# Minibinder mutants against a pentapeptide repeat protein

The target was a pentapeptide repeat-containing protein from cyanobacteria (Cyanophyceae). Its binding site lay mainly on the helices near its N-terminus and extended onto nearby loops and strands.

Target sequence: MSASSGRSSDSFDKHGFLSRYAPAIINQNRANQMLADYGRGRRDFRRLDLRGITLEDVNLAGADLSGSDLSNATLTNVDLTDTKLIEVQLINAELTEVQLHQANLSRANLRGAKLTRTSLAAATLRGTVLPNGRLSD

Starting design, a helical minibinder of 86 residues: MSFRRIIDRMAERAARDPEFAREGSAEHRRIREIGRRLAREIGEEPDKAEVMGKIRRLRERDPSLSDFSVDELFVLLLIYRALRRQ

Predicted complex (target, then binder):
Amino acid sequence: MSASSGRSSDSFDKHGFLSRYAPAIINQNRANQMLADYGRGRRDFRRLDLRGITLEDVNLAGADLSGSDLSNATLTNVDLTDTKLIEVQLINAELTEVQLHQANLSRANLRGAKLTRTSLAAATLRGTVLPNGRLSD
Amino acid sequence: MSFRRIIDRMAERAARDPEFAREGSAEHRRIREIGRRLAREIGEEPDKAEVMGKIRRLRERDPSLSDFSVDELFVLLLIYRALRRQ
Repeated sequence: MSASSGRSSDSFDKHGFLSRYAPAIINQNRANQMLADYGRGRRDFRRLDLRGITLEDVNLAGADLSGSDLSNATLTNVDLTDTKLIEVQLINAELTEVQLHQANLSRANLRGAKLTRTSLAAATLRGTVLPNGRLSD
Repeated sequence: MSFRRIIDRMAERAARDPEFAREGSAEHRRIREIGRRLAREIGEEPDKAEVMGKIRRLRERDPSLSDFSVDELFVLLLIYRALRRQ
């Protein structure tokens, strides 16, 4: 059996099962580590792949998630007060009861995001793609 | 508090995928055999760093696992654990 960390695209994941489920599970493990690190005082979480994760009842106030990809994520009761979310991807994300007071969403992409009991009014929205796809300012 | 439960739910969804449950597929049987072996070698170790370390060492000693990244092997372990709990 061939040993290769850089498997050719022709033979990689030919079954498709792992490509369907592994990325979200791997990303969820990354998110769990991020939350542990936050609890230890770390605040720099820029450019993480967090696609498809679920966060429930978590505090990330003051964190810098700029450039991270939260597309297709589900966030419920998450405190993002005072966060940097510059250029974050939130395409098709579901945000329920998310606190965004003083969050900086400049140039973030929220196309297709579903916001429930979640307001953008207290966040910075310079150059932000809004859920309806319209560009802010 | 709920993060381990979230991962367990994701693994349970994957374990219930009809394609994964389909018997007779050589690829599917190989994936299940790998998951069973990882579960045997690692047991119910709850600490992710310890699990990842054990996977890394197993991968180094066994060429048959080199087709999979350490992350992919971790996913297979989680899915197999979910399957066994059913």

All structures and binding effects described here were computed, not measured. Each mutant was made from, and compared with, the working design, meaning the best binder up to that point.

## p.Arg30Lys and p.Asp71Ser

The affinity of the p.Arg30Lys and p.Asp71Ser mutant was estimated to be lower than that of the starting design. Asp71, in binder helix 4, had rested against target Ile26, while Arg30 in helix 2 had no lasting target contact. The mutant could not be placed reliably, so the cause remained unclear, and the starting design was kept.

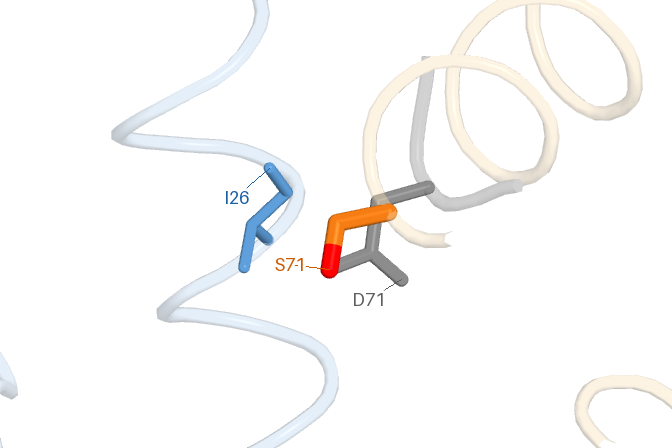
The p.Asp71Ser site, with the old side chain in gray, the new one in orange and target Ile26 in blue. Throughout, dashed lines are the polar contacts of just the one model drawn; the description keeps to bonds found in a majority of the models.

## p.Phe3Tyr and p.Phe20Leu

With p.Phe3Tyr and p.Phe20Leu, predicted affinity improved greatly. In binder helix 1, Tyr3 still met target Asn32 and Leu35, lost Val58 and added a backbone hydrogen bond with Asn32. Loop residue Leu20 stayed against target Phe17. New contacts joined binder Ile31 and Leu76 to target Phe12, and binder Ile7 to target Ile25, suggesting a closer hydrophobic fit. This mutant became the working design.

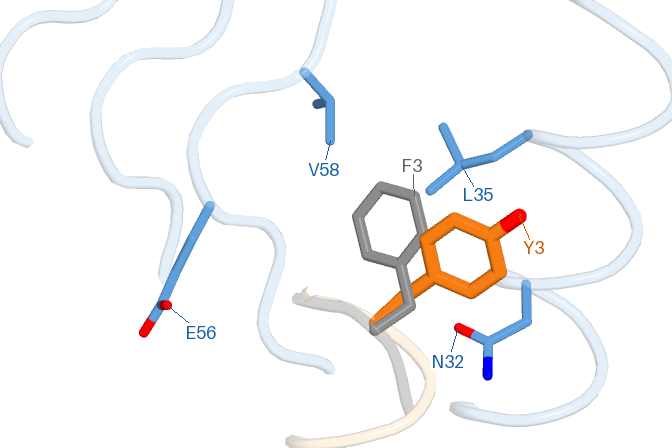
The p.Phe3Tyr site with target Asn32, Leu35, Glu56 and Val58.

## p.Ile6Tyr, p.Glu27Leu and p.Lys48Ser

Following p.Ile6Tyr, p.Glu27Leu and p.Lys48Ser, the modelled complex was more stable. Binder Tyr6 kept its helix 1 contacts with target Gln28, Thr54 and Glu56 and added a hydrogen bond to Glu56. In helix 2, Glu27 had touched target Phe12 and His15, whereas Leu27 lay against Phe12 and Phe17. Ser48 in helix 3 hydrogen-bonded to target Asn29, as the lysine had. All three mutations were carried forward.

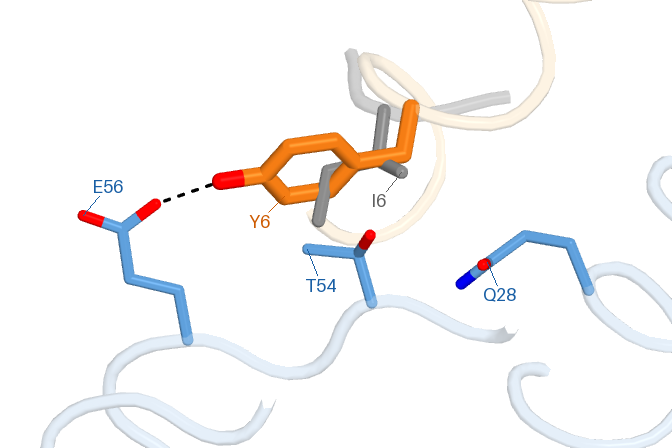
The p.Ile6Tyr site with target Gln28, Thr54 and Glu56.

## p.Leu20Ala, p.Ala49Glu and p.Leu78Arg

When the binder took on p.Leu20Ala, p.Ala49Glu and p.Leu78Arg, its predicted engagement was severely impaired, and no dependable pose emerged. Binder Leu20 had covered target Phe17, while binder Ala49 and Leu78 had only grazed target Gln33 and Ile25, respectively. Alanine may have been too short for the aromatic ring, although the new charges could also have contributed.

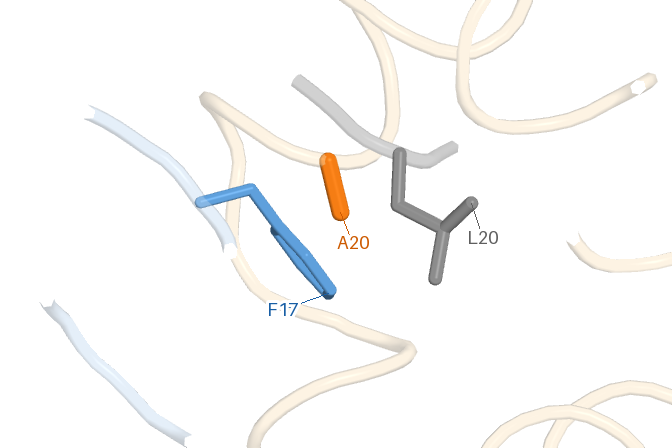
The p.Leu20Ala site with target Phe17, superimposed on the earlier design's pose.

## p.Met10Ala and p.Leu76Ile

The mutant carrying p.Met10Ala and p.Leu76Ile was predicted to be a weaker binder than the working design. Met10 in binder helix 1 had spanned target Ala24, Ile25 and Gln28, but alanine scarcely reached Ile25. In helix 4, Ile76 retained target Phe12 and lost Leu18. Both mutations thinned the packing, so either could have caused the decline.

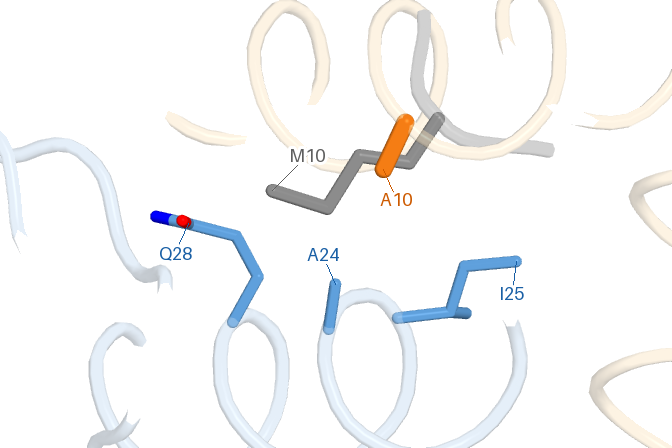
The p.Met10Ala site with target Ala24, Ile25 and Gln28.

## p.Arg30Tyr and p.Val75Gly

The affinity of the p.Arg30Tyr and p.Val75Gly mutant was estimated to be far below the working design's, and its placement was uncertain. Binder Arg30 had by then lain against target Phe12, and binder Val75 among target Ala22, Ile25 and Ile26. Glycine would leave that nonpolar patch uncovered and tends to destabilize helices, though its effect was not separated from the tyrosine's.

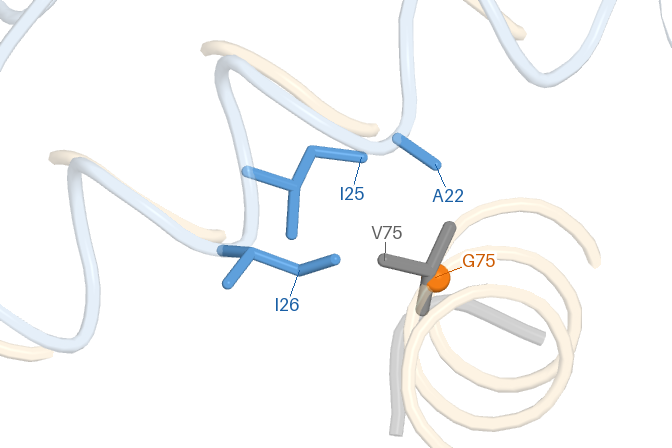
The p.Val75Gly site with target Ala22, Ile25 and Ile26.

## p.Tyr6Thr, p.Leu20Val and p.Phe74Asn

With p.Tyr6Thr, p.Leu20Val and p.Phe74Asn, computed affinity held roughly steady. Binder Thr6 reached only target Gln28, and Asn74 merely brushed target Asn29, where the phenylalanine had packed. Val20 still offered target Phe17 a branched nonpolar surface. The rings at binder positions 6 and 74 seemed dispensable in this combination, but the working design was unchanged.

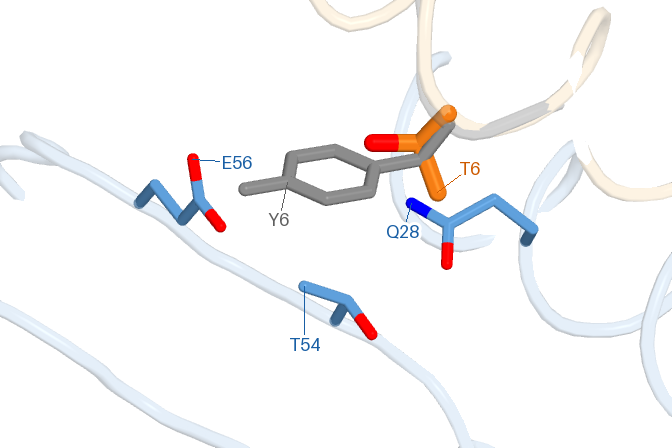
The p.Tyr6Thr site with target Gln28, Thr54 and Glu56.

## p.Ile7Tyr, p.Asp71Leu and p.Ile79Met

Following p.Ile7Tyr, p.Asp71Leu and p.Ile79Met, the complex was predicted to be much less stable. Binder Ile7 had fitted against target Ile25, Gln28 and Asn29, with Asp71 on target Ile26 and Ile79 on target Phe17. A bulky tyrosine might have crowded the target helix, but without a trustworthy pose no single mutation could be blamed.

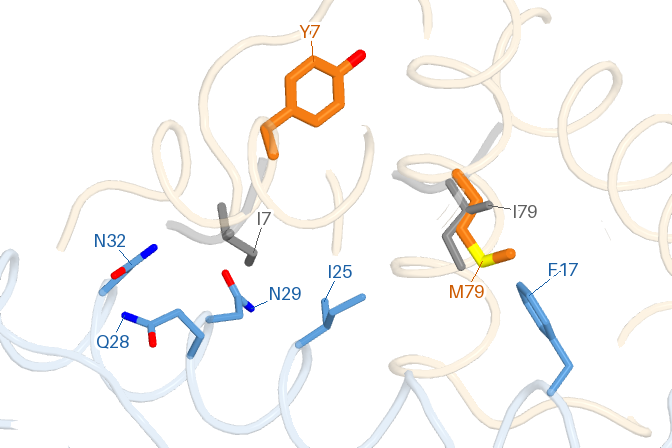
The p.Ile7Tyr and p.Ile79Met sites with target Phe17, Ile25, Gln28, Asn29 and Asn32, superimposed on the earlier design's pose.

## p.Ser48Glu and p.Ile79Phe

When the binder acquired p.Ser48Glu and p.Ile79Phe, its expected engagement was greatly impaired. Binder Glu48 lost the serine's hydrogen bond and only skimmed target Asn29, Asn32 and Gln33. Phe79 reached beyond target Phe17 to Tyr21 and Ile25, while binder Ile7 lost Ile25. The larger ring may have disturbed neighboring packing despite touching more of the target.

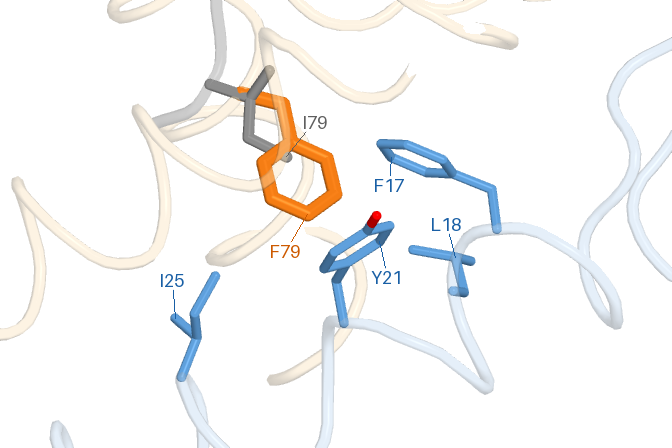
The p.Ile79Phe site with target Phe17, Leu18, Tyr21 and Ile25.

## p.Leu27Glu

As a mutant of the working design, p.Leu27Glu was a weaker predicted binder. Leucine had packed against target Phe12 and Phe17, whereas the restored glutamate only just reached Phe17. This single reversion supported keeping Leu27, probably because a nonpolar side chain suited those aromatic rings better than a carboxylate, which is costly to remove from water.

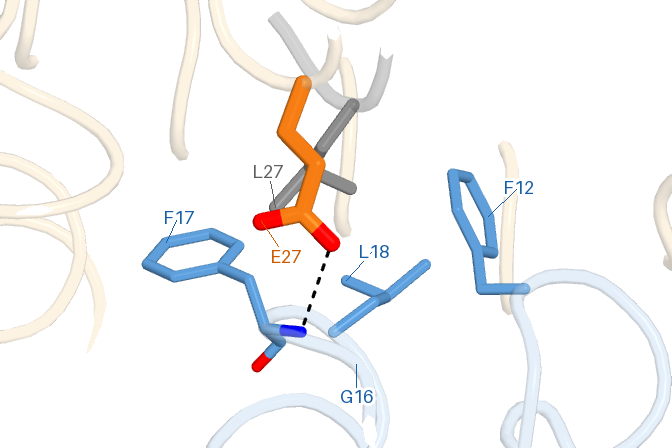
The p.Leu27Glu site with target Phe12, Gly16, Phe17 and Leu18.

## p.Tyr3Glu, p.Ile34Tyr and p.Leu78Arg

The affinity of the p.Tyr3Glu, p.Ile34Tyr and p.Leu78Arg mutant was estimated to be close to that of the working design, which was retained. Binder Glu3 kept target Leu35 but lost Asn32. In helix 2, Tyr34 turned a glancing contact with target Phe12 into packing and hydrogen-bonded to target Ser8. Arg78 had no persistent target contact. Gains and losses may have cancelled, or each may have mattered little.

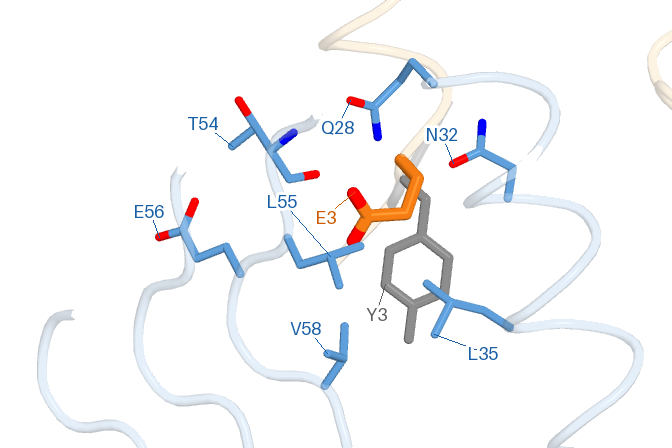
The p.Tyr3Glu site with nearby target residues, including Asn32, Leu35 and Val58.

## p.Ile7Phe, p.Met10Ala and p.Val75Glu

With p.Ile7Phe, p.Met10Ala and p.Val75Glu, predicted affinity declined sharply, and the binding pose was unresolved. All three original binder side chains had converged on target Ile25. Added bulk at position 7, lost reach at 10 and a charge facing nonpolar target Ala22, Ile25 and Ile26 were each plausible causes.

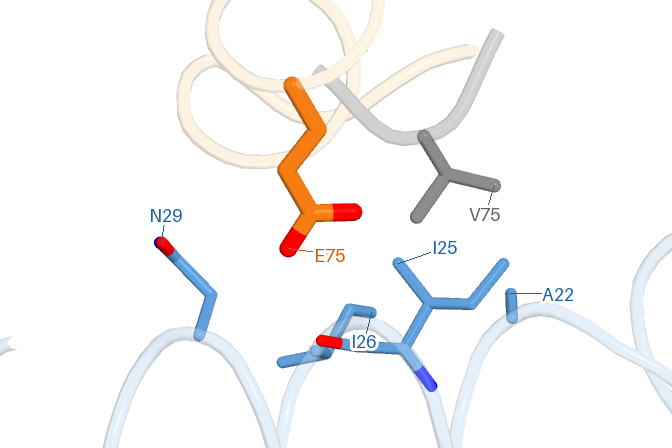
The p.Val75Glu site with target Ala22, Ile25, Ile26 and Asn29, superimposed on the earlier design's pose.

## p.Asp17Glu and p.Asp67Glu

Following the loop mutations p.Asp17Glu and p.Asp67Glu, the modelled complex was less stable. Binder Glu17 kept the packing on target Phe17 and Tyr21 and the hydrogen bond to Tyr21, but lost the salt bridge to Arg20. Glu67 lightly touched target Phe12, whereas Asp67 had lacked a steady partner. The extra methylene at position 17 may have misplaced the charge, though it was not tested alone.

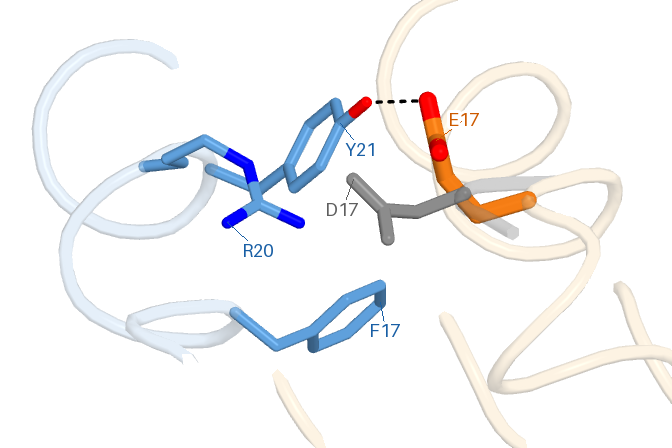
The p.Asp17Glu site with target Phe17, Arg20 and Tyr21.

## p.Tyr3Phe, p.Gly35Ala and p.Ser48Ala

When the binder took on p.Tyr3Phe, p.Gly35Ala and p.Ser48Ala, its engagement was predicted to be impaired. Binder Phe3 stayed on target Asn32 and Leu35, and position 35 in helix 2 had no steady target contact in either form. Ala48 lacked the hydroxyl that had bonded to target Asn29. That loss, or an effect of Ala35 within the binder, could have explained the decline.

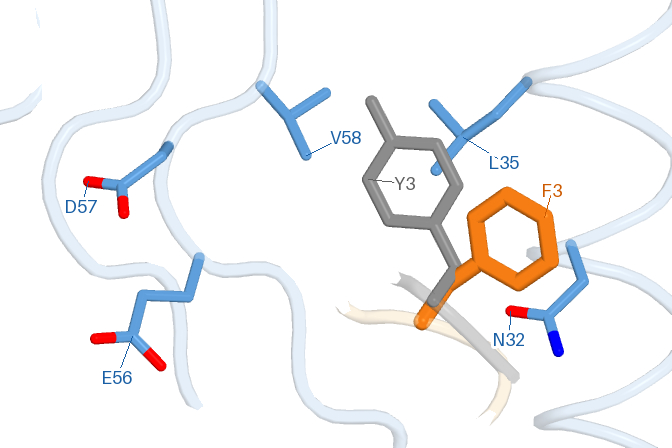
The p.Tyr3Phe site with target Asn32, Leu35, Glu56, Asp57 and Val58.

## p.Tyr3Phe alone

By itself, p.Tyr3Phe gave a predicted binder about as effective as the working design, which kept Tyr3. Both rings lay against target Asn32 and Leu35, and phenylalanine also reached Val58. The hydroxyl therefore seemed unimportant. By inference, the preceding decline arose at binder position 35 or 48, and the large early gain owed more to p.Phe20Leu.

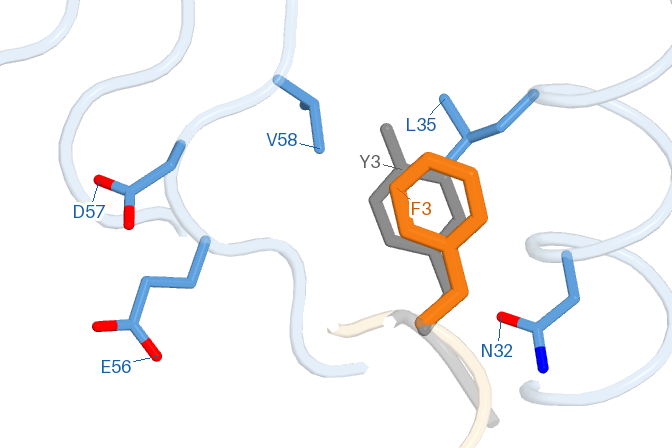
The lone p.Tyr3Phe mutation with nearby target residues, including Asn32, Leu35 and Val58.

## p.Tyr6Ile

The p.Tyr6Ile mutant's affinity was estimated to be higher than the working design's. The restored isoleucine still met target Gln28, Thr54 and Glu56 but gave up the hydrogen bond to Glu56, which now formed a salt bridge with binder Arg9. Binder Asp67 also gained packing on target Ser8, and Glu72 a hydrogen bond to target Ser9. Isoleucine may have left room for the salt bridge while preserving packing that threonine had lost. The mutation was kept.

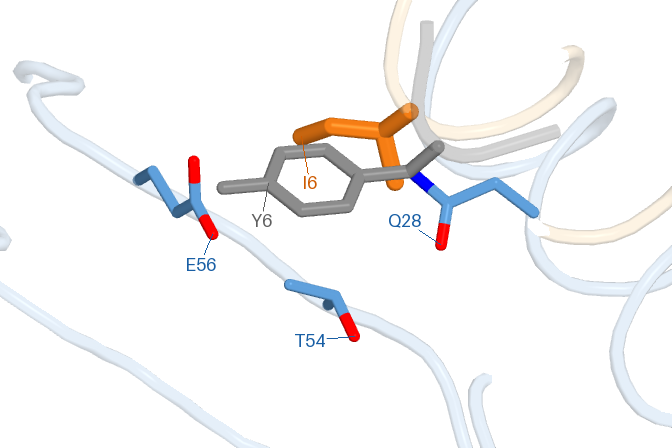
The p.Tyr6Ile site with target Gln28, Thr54 and Glu56.

## p.Phe3Tyr, p.Phe20Leu, p.Glu27Leu and p.Lys48Ser together

The best design overall carried these four mutations. It had a confidently modelled interface and was predicted to bind far better than the starting design.

Final sequence: MSYRRIIDRMAERAARDPELAREGSALHRRIREIGRRLAREIGEEPDSAEVMGKIRRLRERDPSLSDFSVDELFVLLLIYRALRRQ

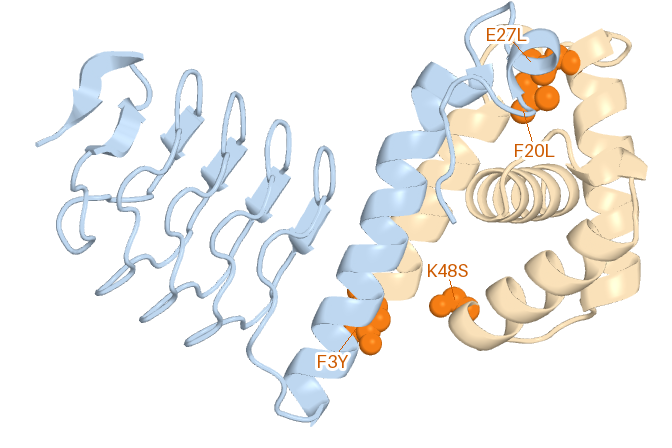
The whole final complex, with the target in pale blue, the binder in pale orange and side chains that differ from the start as orange spheres.

## What the predictions favored

The predictions favored medium-sized nonpolar side chains over two target patches. Binder Leu20, Leu27, Ile31, Leu76 and Ile79 covered target Phe12, Phe17 and Leu18, while binder Ile7, Met10 and Val75 surrounded target Ile25. Around these, the preferred design had isoleucine at binder position 6, Asp17 paired with target Arg20, and a small hydrogen-bonding serine at 48 facing target Asn29. Single mutations supported Leu27 and Ile6 and showed that position 3 accepted tyrosine or phenylalanine. The other preferences rested on combined mutations or contacts alone.

The changes to avoid were an acidic side chain at binder position 27 and, less certainly, one at 48 or 75, truncation to alanine or glycine at 10, 20, 48 or 75, aromatic bulk at 7 or 79, and a longer acid at 17.